The target is a DUF86 domain-containing protein from Synechococcales.

Target sequence: MQRNSSAYLNDILEAASAIQDATAGIDESTYSATRLIRSSVEREFIIIGEALKVIAQRDPQLFAAIPEGRQIIDFRNLLAHEYLKVSDRVVLGAIQTDLPVLVQLATS

Starting antibody Fv, numbered sequentially along each chain: VH: EVQLVESGGGLVQPGGSLRLSCAASGFKFEYATMHWVRQAPGKGLEWVASIRISTGSTSYADSVKGRFTISADTSKNTAYLQMNSLRAEDTAVYYCARGGVFEYILRYTLDYWGQGTLVTVSS VL: DIQMTQSPSSLSASVGDRVTITCRASQSIEILLAWYQQKPGKAPKLLIYSTIFLQSGVPSRFSGSRSGTDFTLTISSLQPEDFATYYCQQGYDLPLTFGQGTKVEIK

In silico complex, binder last:
């Protein structure tokens, strides 16, 4: 039996919370220097991206209610992309500024 | 479906004023960043102003700073560009465009554009 | 300010040709480069964001790439509807800046 859309929204919220907890109070230099934090963040963004992909395929009406959901999926692909990886400054900025907005959109 | 509809363009004398409107629909306006971009006849694209709706934070190109004011009214889902002290070089088609809700993931990508409104500044 | 230098300013090509347009940033903009298509009398339309990603509804014959601060838009097999002017735009920092445009003529 397939999981419903609300289960995938919960996956997004839990992954976002894990990222926020792992990066609370750290600056760019600490983030850049700490491989385990970067690896954990990247894994949690993969979870977010995969949940959004399933929602996009199975529940287009819900996906349309998450503005720029496709761009979040693509951001995850950049984190995994060895040669086009975004800078740690951009990643940390996205965590601190954009991720809370995603959480608000996903809970509305 | 995202729609942006500009209005308020027209013919105005140098030193005059106009107010442009950008009526938005099909997305959560309060989370967006809105931009004005202009194109002089036969020329390329020039960014004019931006407003992040959620914070009210505004930015302006140097060529318009002090003369133009971008604003928004979330109750009407409308962004505005108040243009004062107009000059001949302000003659252009003015487009409104939507920026992303995310400041870092997309960073100033303009994913939907209106059809534009013509402003002509001439004696 | 970040200058975007786009080349060529115009080109002519036949239907089916591979077309490339280049854009150079005056400093690092990471991957924050967008490509727009503008047809006469119409608003610009986003084609590619973040260097390589196609906007929804854009045909797969369009692609983007980067080498350092040099960015390329490729149309793998030019179609009649691709007659337009193309602009690059850096989204890294304000003021937002565009390349000068490349007019693609099909002939």
């Amino acid at each position: 039996m397939q999981r419903n859309s609300s289960a995938y929204l919960n996956d997004i919220l839990e992954a976002a919370s894990a990222i926020q907890d792992a990066t609370a109070g750290i600056d760019e230099s600490t983030y850049s220097a700490t491989r385990l934090i970067r690896s954990s963040v990247e894994r949690e963004f993969i979870i977010i991206g995969e949940a959004l992909k399933v929602i996009a395929q199975r529940d287009p009406q819900l996906f349309a209610a998450i503005p720029e959901g496709r761009q979040i999926i693509d951001f995850r692909n950049l984190l995994a992309h060895e040669y086009l990886k975004v800078s740690d400054r951009v990643v940390l900025g996205a965590i601190q500024t954009d991720l809370p907005v995603l959480v608000q959109l996903a809970t509305s | 479906e995202v729609q942006l509809v500009e209005s308020g363009g027209g013919l105005v004398q140098p030193g005059g004023s106009l107010r442009l409107s950008c009526a938005a629909s099909g997305f959560k306006f309060e989370y967006a960043t809105m931009h004005w971009v202009r194109q002089a006849p036969g020329k390329g694209l020039e960014w004019v102003a931006s407003i992040r709706i959620s914070t009210g934070s505004t930015s302006y190109a140097d060529s318009v700073k002090g003369r133009f004011t971008i604003s928004a009214d979330t109750s009407k889902n409308t962004a505005y560009l108040q243009m004062n002290s107009l000059r001949a070089e302000d003659t252009a088609v003015y487009y409104c465009a939507r920026g992303g809700v995310f400041e870092y993931i997309l960073r100033y990508t303009l994913d939907y554009w209106g059809q534009g409104t013509l402003v002509t500044v001439s004696s | 300010d970040i200058q975007m230098t786009q080349s060529p300013s115009s080109l002519s090509a036949s239907v089916g040709d591979r077309v490339t347009i280049t854009c150079r940033a005056s400093q690092s903009i990471e991957i924050l480069l967008a490509w727009y298509q503008q047809k006469p009398g119409k608003a610009p339309k986003l084609l590619i964001y973040s260097t390589i990603f196609l906007q929804s509804g854009v045909p797969s014959r369009f692609s983007g790439s980067r080498s350092g601060t040099d960015f390329t838009l490729t149309i793998s097999s030019l179609q009649p509807e691709d007659f337009a002017t193309y602009y690059c735009q850096q989204g890294y920092d304000l003021p937002l800046t565009f390349g000068q445009g490349t007019k693609v003529e099909i002939k």

Every structure and binding outcome here comes from computation, and none from measurement.

## Step 1: Arginine at L:53

The first mutation puts arginine in place of L:Phe53, which rests against the target's Asp74 and Leu78. (H: and L: mark the antibody's heavy and light chains, and target residues have no prefix.) The change is predicted to weaken binding. Arginine touches Asp74 and Asn77 but forms no salt bridge, so there is probably little to repay the lost hydrophobic contact with Leu78.

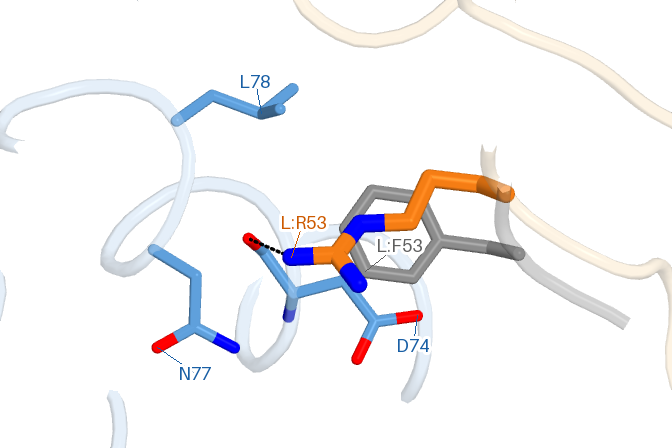
Arginine (orange) in place of L:Phe53 (gray), with the target's Asp74, Asn77 and Leu78 in blue. Throughout, dashed lines are the polar contacts of just the one model drawn; the discussion ignores those that don't recur across predictions.

## Step 2: Along CDR-H3

Isoleucine goes in place of H:Val101, which contacts Glu68, and aspartate in place of H:Glu103, which touches Thr97. Another isoleucine goes in place of H:Tyr104, which covers Gly93, Ala94 and Thr97. The modelled interface deteriorates.

H:Ile101 adds Pro67, but H:Ile104 leaves Gly93 and Thr97 for Phe75, and H:Asp103 sits near the equally negative Asp98. Both lost coverage and repulsion may contribute.

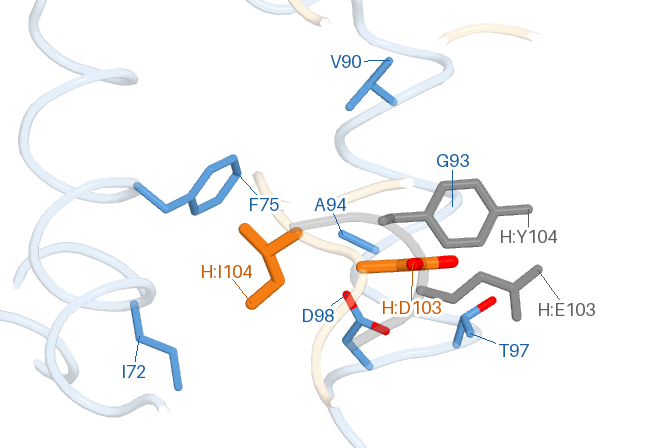
Isoleucine in place of H:Tyr104 and aspartate in place of H:Glu103, with Phe75, Ala94, Thr97 and Asp98.

## Step 3: Arginine and tryptophan

Arginine goes in place of H:Phe102, which nestles among Glu68, Ile72, Asp98, Val101 and Leu102, and tryptophan in place of H:Asp111, which lies near Glu68. The calculation strongly disfavors the pair and finds no reliable binding pose. Burying a charge among hydrophobic residues is a plausible cause, though the bulky tryptophan could also matter.

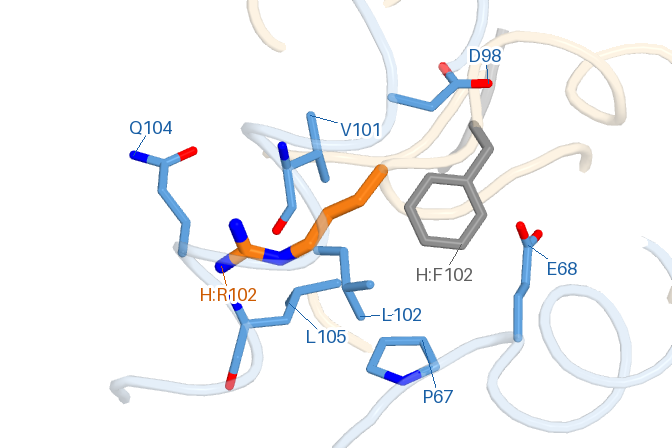
Arginine in place of H:Phe102, overlaid on the earlier pose, with Glu68, Asp98, Val101 and Leu102.

## Step 4: Serine and lysine

Serine goes in place of H:Gly100, whose backbone hydrogen-bonds to Glu68, and lysine in place of H:Glu103, which contacts Thr97 and Asp98. Predicted binding is about the same, so neither is kept. Serine also bonds to Glu68, and lysine preserves both contacts. The charge reversal may be tolerated because the bond to Asp98 comes from the backbone.

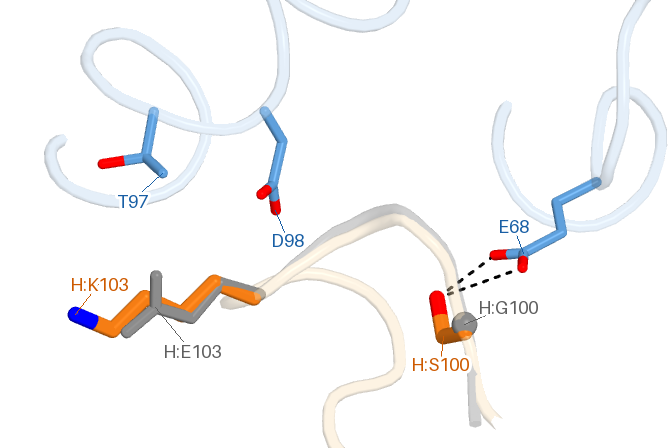
Lysine in place of H:Glu103 and serine in place of H:Gly100, with Glu68, Thr97 and Asp98.

## Step 5: Smaller side chains in both CDR3 loops

This step puts leucine in place of H:Tyr104 and valine in place of H:Ile105, which together cover Phe75 and the helix from Gly93 to Asp98. Glutamine goes in place of L:Tyr92, a hydrogen-bond partner of Arg89. Binding is predicted to weaken sharply. The antibody cannot be placed with confidence, so lost packing is only a guess at the cause.

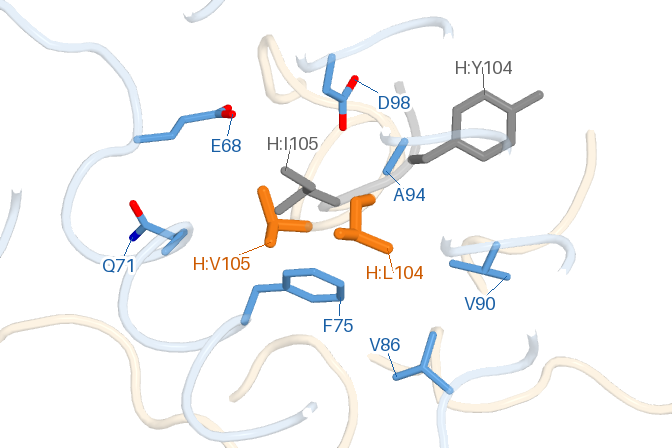
Leucine in place of H:Tyr104 and valine in place of H:Ile105, with Phe75, Val90, Ala94 and Asp98.

## Step 6: Phenylalanine at H:106

Next comes phenylalanine in place of H:Leu106, which touches Glu68 and Gln71. The calculation is essentially indifferent, and leucine stays. The ring keeps Gln71 and trades Glu68 for Asp74, Phe75 and Leu78, a reminder that touching more residues need not help.

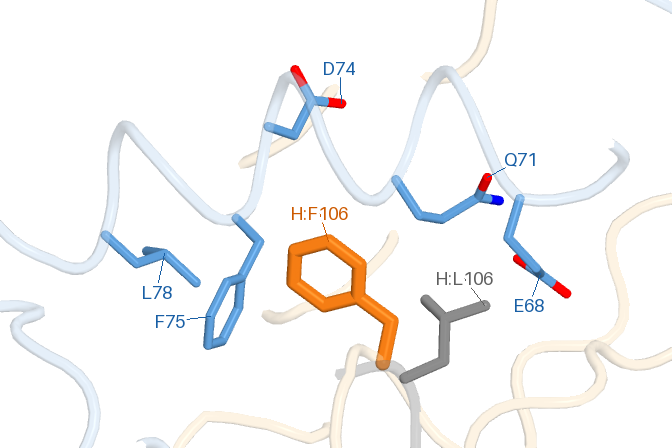
Phenylalanine in place of H:Leu106, with Glu68, Gln71, Asp74, Phe75 and Leu78.

## Step 7: Phenylalanine at L:32

Here phenylalanine goes in place of L:Leu32, which has no consistent contact with the target. The mutation is predicted to strengthen binding, and this design becomes the template for further mutations. The larger side chain reaches Val90, probably covering hydrophobic surface that leucine leaves open. Nearby, L:Glu30 gains a hydrogen bond to the backbone of Ser87.

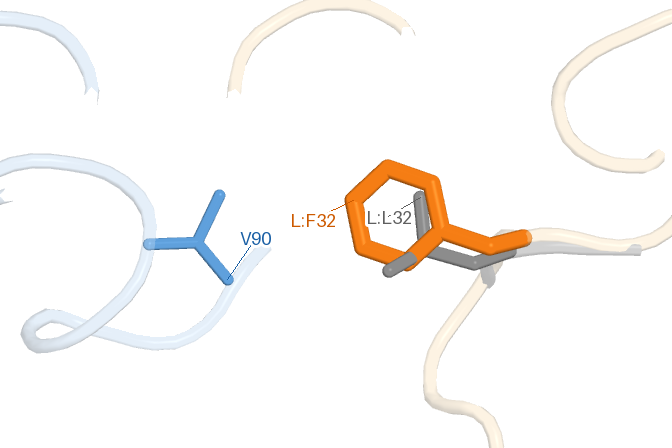
Phenylalanine in place of L:Leu32, with Val90.

## Step 8: Serine and valine

Serine returns in place of H:Gly100, which now only grazes Glu68. With it comes valine in place of L:Ile31, which touches Leu78, Leu84 and Val86. The modelled interface improves, and both join the template.

Serine hydrogen-bonds to Glu68, while valine keeps only Leu84. The bond may help, but it also appears in step 4 without a gain, so the contacts leave this result largely unexplained.

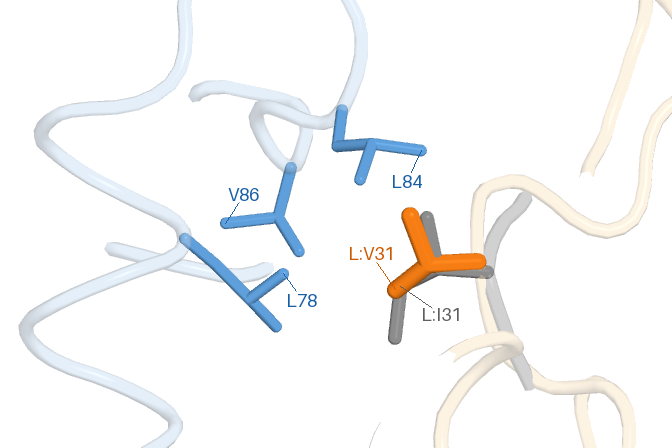
Valine in place of L:Ile31, with Leu78, Leu84 and Val86.

## Step 9: Glutamine at L:53

Glutamine goes in place of L:Phe53, still lying against Asp74 and Leu78. The calculation disfavors it. Glutamine touches only Asp74, and the neighboring L:Tyr49 loses its hydrogen bond to Gln71. As with arginine, a polar side chain gives up Leu78, suggesting that this spot prefers a hydrophobic partner.

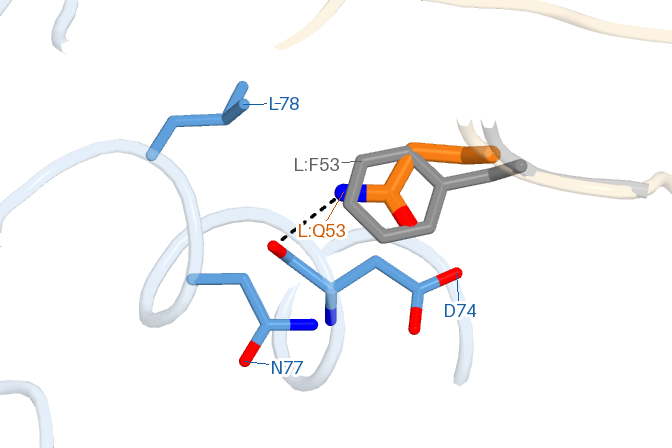
Glutamine in place of L:Phe53, with Asp74, Asn77 and Leu78.

## Step 10: Two tyrosines and a leucine

Tyrosine goes in place of H:Lys28, which only brushes the target, and in place of L:Val31, which touches Leu84. Leucine goes in place of H:Ile105, which contacts Phe75 and Asp98. Together they are predicted to weaken binding.

H:Tyr28 meets Pro67, H:Leu105 adds Ala94, and L:Tyr31 swaps Leu84 for Leu78, Val86 and Val90. However, light-chain hydrogen bonds to Gln71 and the Ser87 backbone disappear, perhaps because the added bulk displaces neighbors.

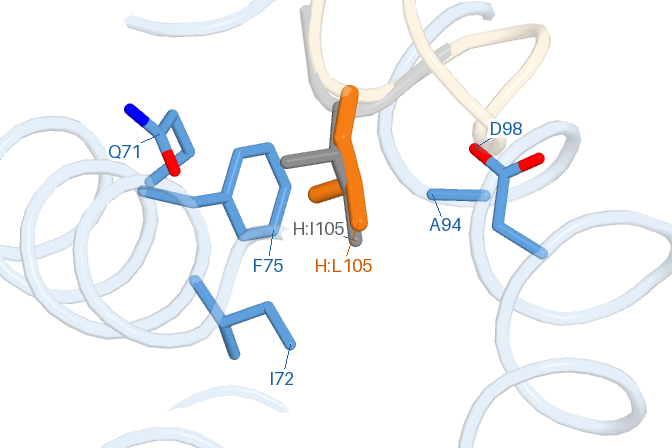
Leucine in place of H:Ile105, with Phe75, Ala94 and Asp98.

## Step 11: Across CDR-H1 and CDR-H3

Phenylalanine goes in place of H:Tyr31, which bonds to Gln104 and touches Leu105. Leucine goes in place of H:Phe102, in its pocket by Ile72 and Leu102, and aspartate in place of H:Leu106, beside Gln71. The modelled interface deteriorates.

Each mutation has a possible cost: H:Phe31 loses Gln104, H:Leu102 no longer reaches the target's Leu102, and H:Asp106 brings negative charge close to Glu68.

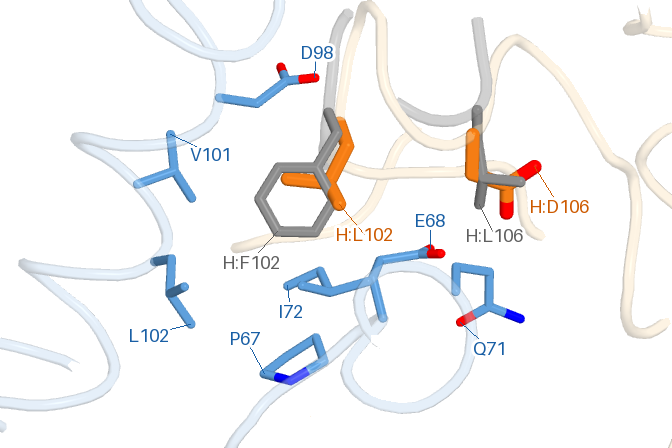
Leucine in place of H:Phe102 and aspartate in place of H:Leu106, with Glu68, Gln71, Ile72 and Leu102.

## Step 12: Threonine at H:101

Threonine goes in place of H:Val101, which leans on Glu68 and bonds to it through the backbone. Predicted binding hardly moves, and the template keeps valine. Threonine adds a hydrogen bond to Glu68 while H:Ser100 loses its own, so the effects may cancel.

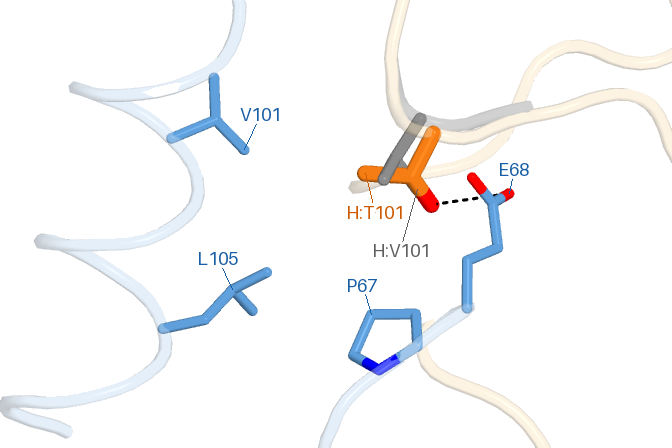
Threonine in place of H:Val101, with Pro67 and Glu68.

## Step 13: Three aromatic positions

This step combines phenylalanine in place of H:Tyr31 (on Gln104 and Leu105), arginine in place of H:Phe102 (in its pocket), and methionine in place of L:Phe53 (on Asp74 and Leu78). The set is strongly disfavored by the calculation.

Methionine retains both contacts, but H:Phe31 again loses Gln104. Arginine bonds to the backbone of Pro67 and abandons Val101 and Leu102. With step 3, this suggests that the pocket suits a charge poorly, although neither step isolates it.

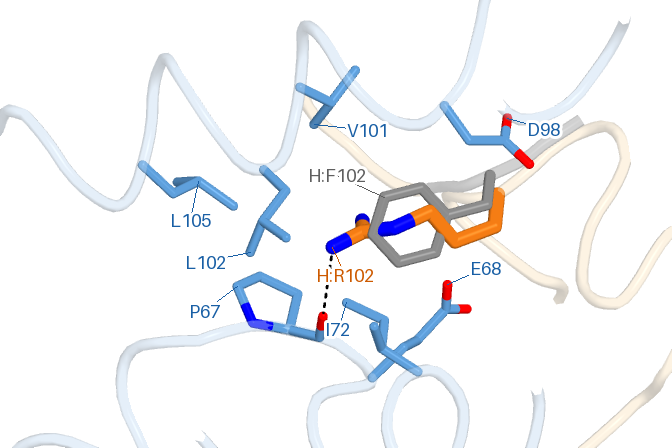
Arginine in place of H:Phe102, with Pro67, Ile72, Val101 and Leu102.

## Step 14: Lysine and leucine

Lysine goes in place of H:Tyr104, which spans Val90, Gly93, Ala94 and Thr97, and leucine in place of L:Phe53, next to Asp74 and Leu78. The modelled interface deteriorates markedly.

Leucine keeps both partners, whereas lysine loses Val90 and Ala94. Small glycine and alanine residues make a flat helix face, which probably suits a broad ring better than a flexible charged chain. The leucine may still share the blame.

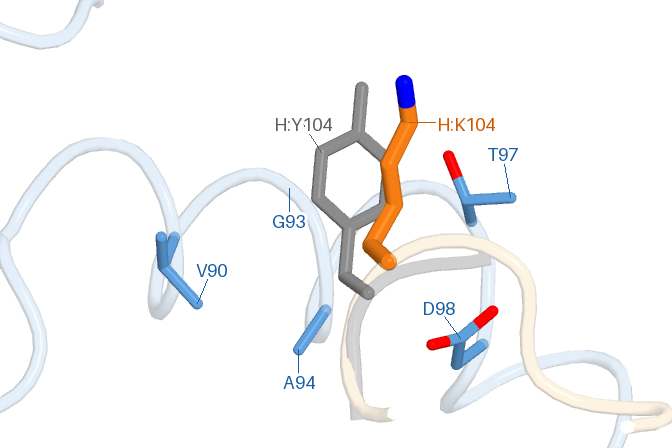
Lysine in place of H:Tyr104, with Val90, Gly93, Ala94 and Thr97.

## Step 15: Two glycines and a leucine

Glycine goes in place of both H:Thr33 and H:Arg107, and leucine in place of H:Thr109. Neither threonine makes lasting contact with the target, while the arginine lies near the target's Arg89. The calculation favors the trio, and all three enter the template.

None of the new residues consistently touches the target. Elsewhere, H:Lys28 gains a bond to the backbone of Ala65, while H:Ser100 loses its bond to Glu68. Relief of repulsion between the arginines is plausible, as is a change in loop shape, but no single mutation can be credited.

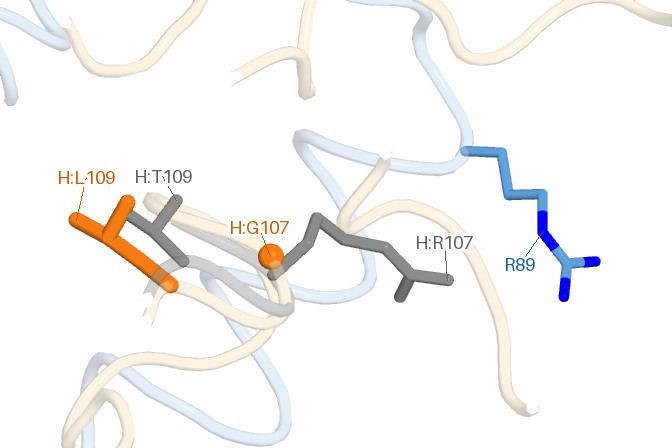
Glycine in place of H:Arg107 and leucine in place of H:Thr109, with Arg89.

## Step 16: Adding and removing a hydroxyl

Threonine goes in place of H:Ile105, which sits against Phe75, Ala94 and Asp98, and phenylalanine in place of L:Tyr49, which hydrogen-bonds to Gln71 and Asp74. The pair is predicted to weaken binding greatly.

Threonine gains a bond to Asp98 but loses Ala94. Phenylalanine touches Gln71 and Asp74 but has no hydroxyl to bond with them. Either loss could matter.

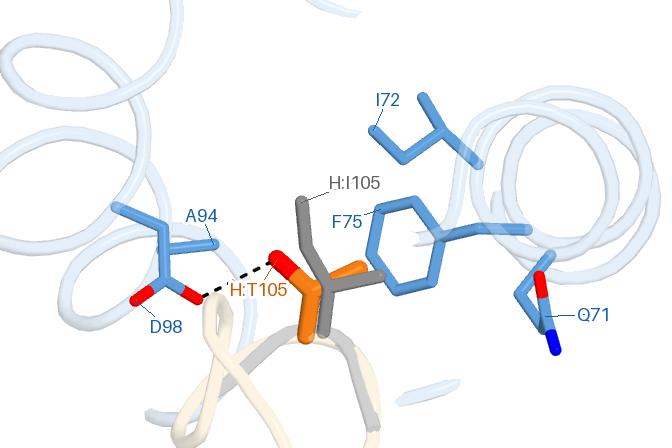
Threonine in place of H:Ile105, with Phe75, Ala94 and Asp98.

## What the target wants

The best design is the template from step 15, predicted to bind far better than the start. It carries H:Gly33, H:Ser100, H:Gly107, H:Leu109, L:Val31 and L:Phe32.

Final sequence: VH: EVQLVESGGGLVQPGGSLRLSCAASGFKFEYAGMHWVRQAPGKGLEWVASIRISTGSTSYADSVKGRFTISADTSKNTAYLQMNSLRAEDTAVYYCARGSVFEYILGYLLDYWGQGTLVTVSS VL: DIQMTQSPSSLSASVGDRVTITCRASQSIEVFLAWYQQKPGKAPKLLIYSTIFLQSGVPSRFSGSRSGTDFTLTISSLQPEDFATYYCQQGYDLPLTFGQGTKVEIK

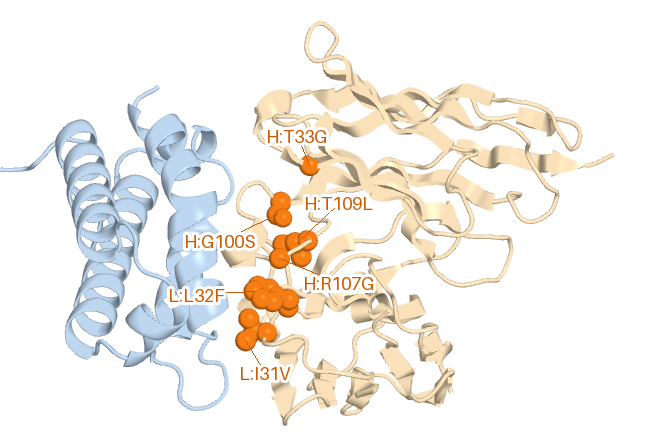
The final complex, with the target pale blue, the antibody pale orange and the mutated side chains as orange spheres.

The predictions favor a hydrophobic CDR-H3 core: H:Phe102 among Ile72, Val101 and Leu102, H:Tyr104 over Gly93 and Ala94, and H:Ile105 against Phe75. These positions were only mutated alongside others, so their individual preferences are inferred. The loop's backbone anchors it through hydrogen bonds to Glu68 and Asp98, with some side-chain freedom at H:101, H:103 and H:106.

On the light chain, the predictions favor phenylalanine at L:32 for Val90 and at L:53 for Leu78, and probably the L:Tyr49 hydroxyl for Gln71 and Asp74. They argue against polar residues at L:53 and, less directly, against smaller or charged side chains in the CDR-H3 core and added like charges near Glu68, Asp98 or Arg89.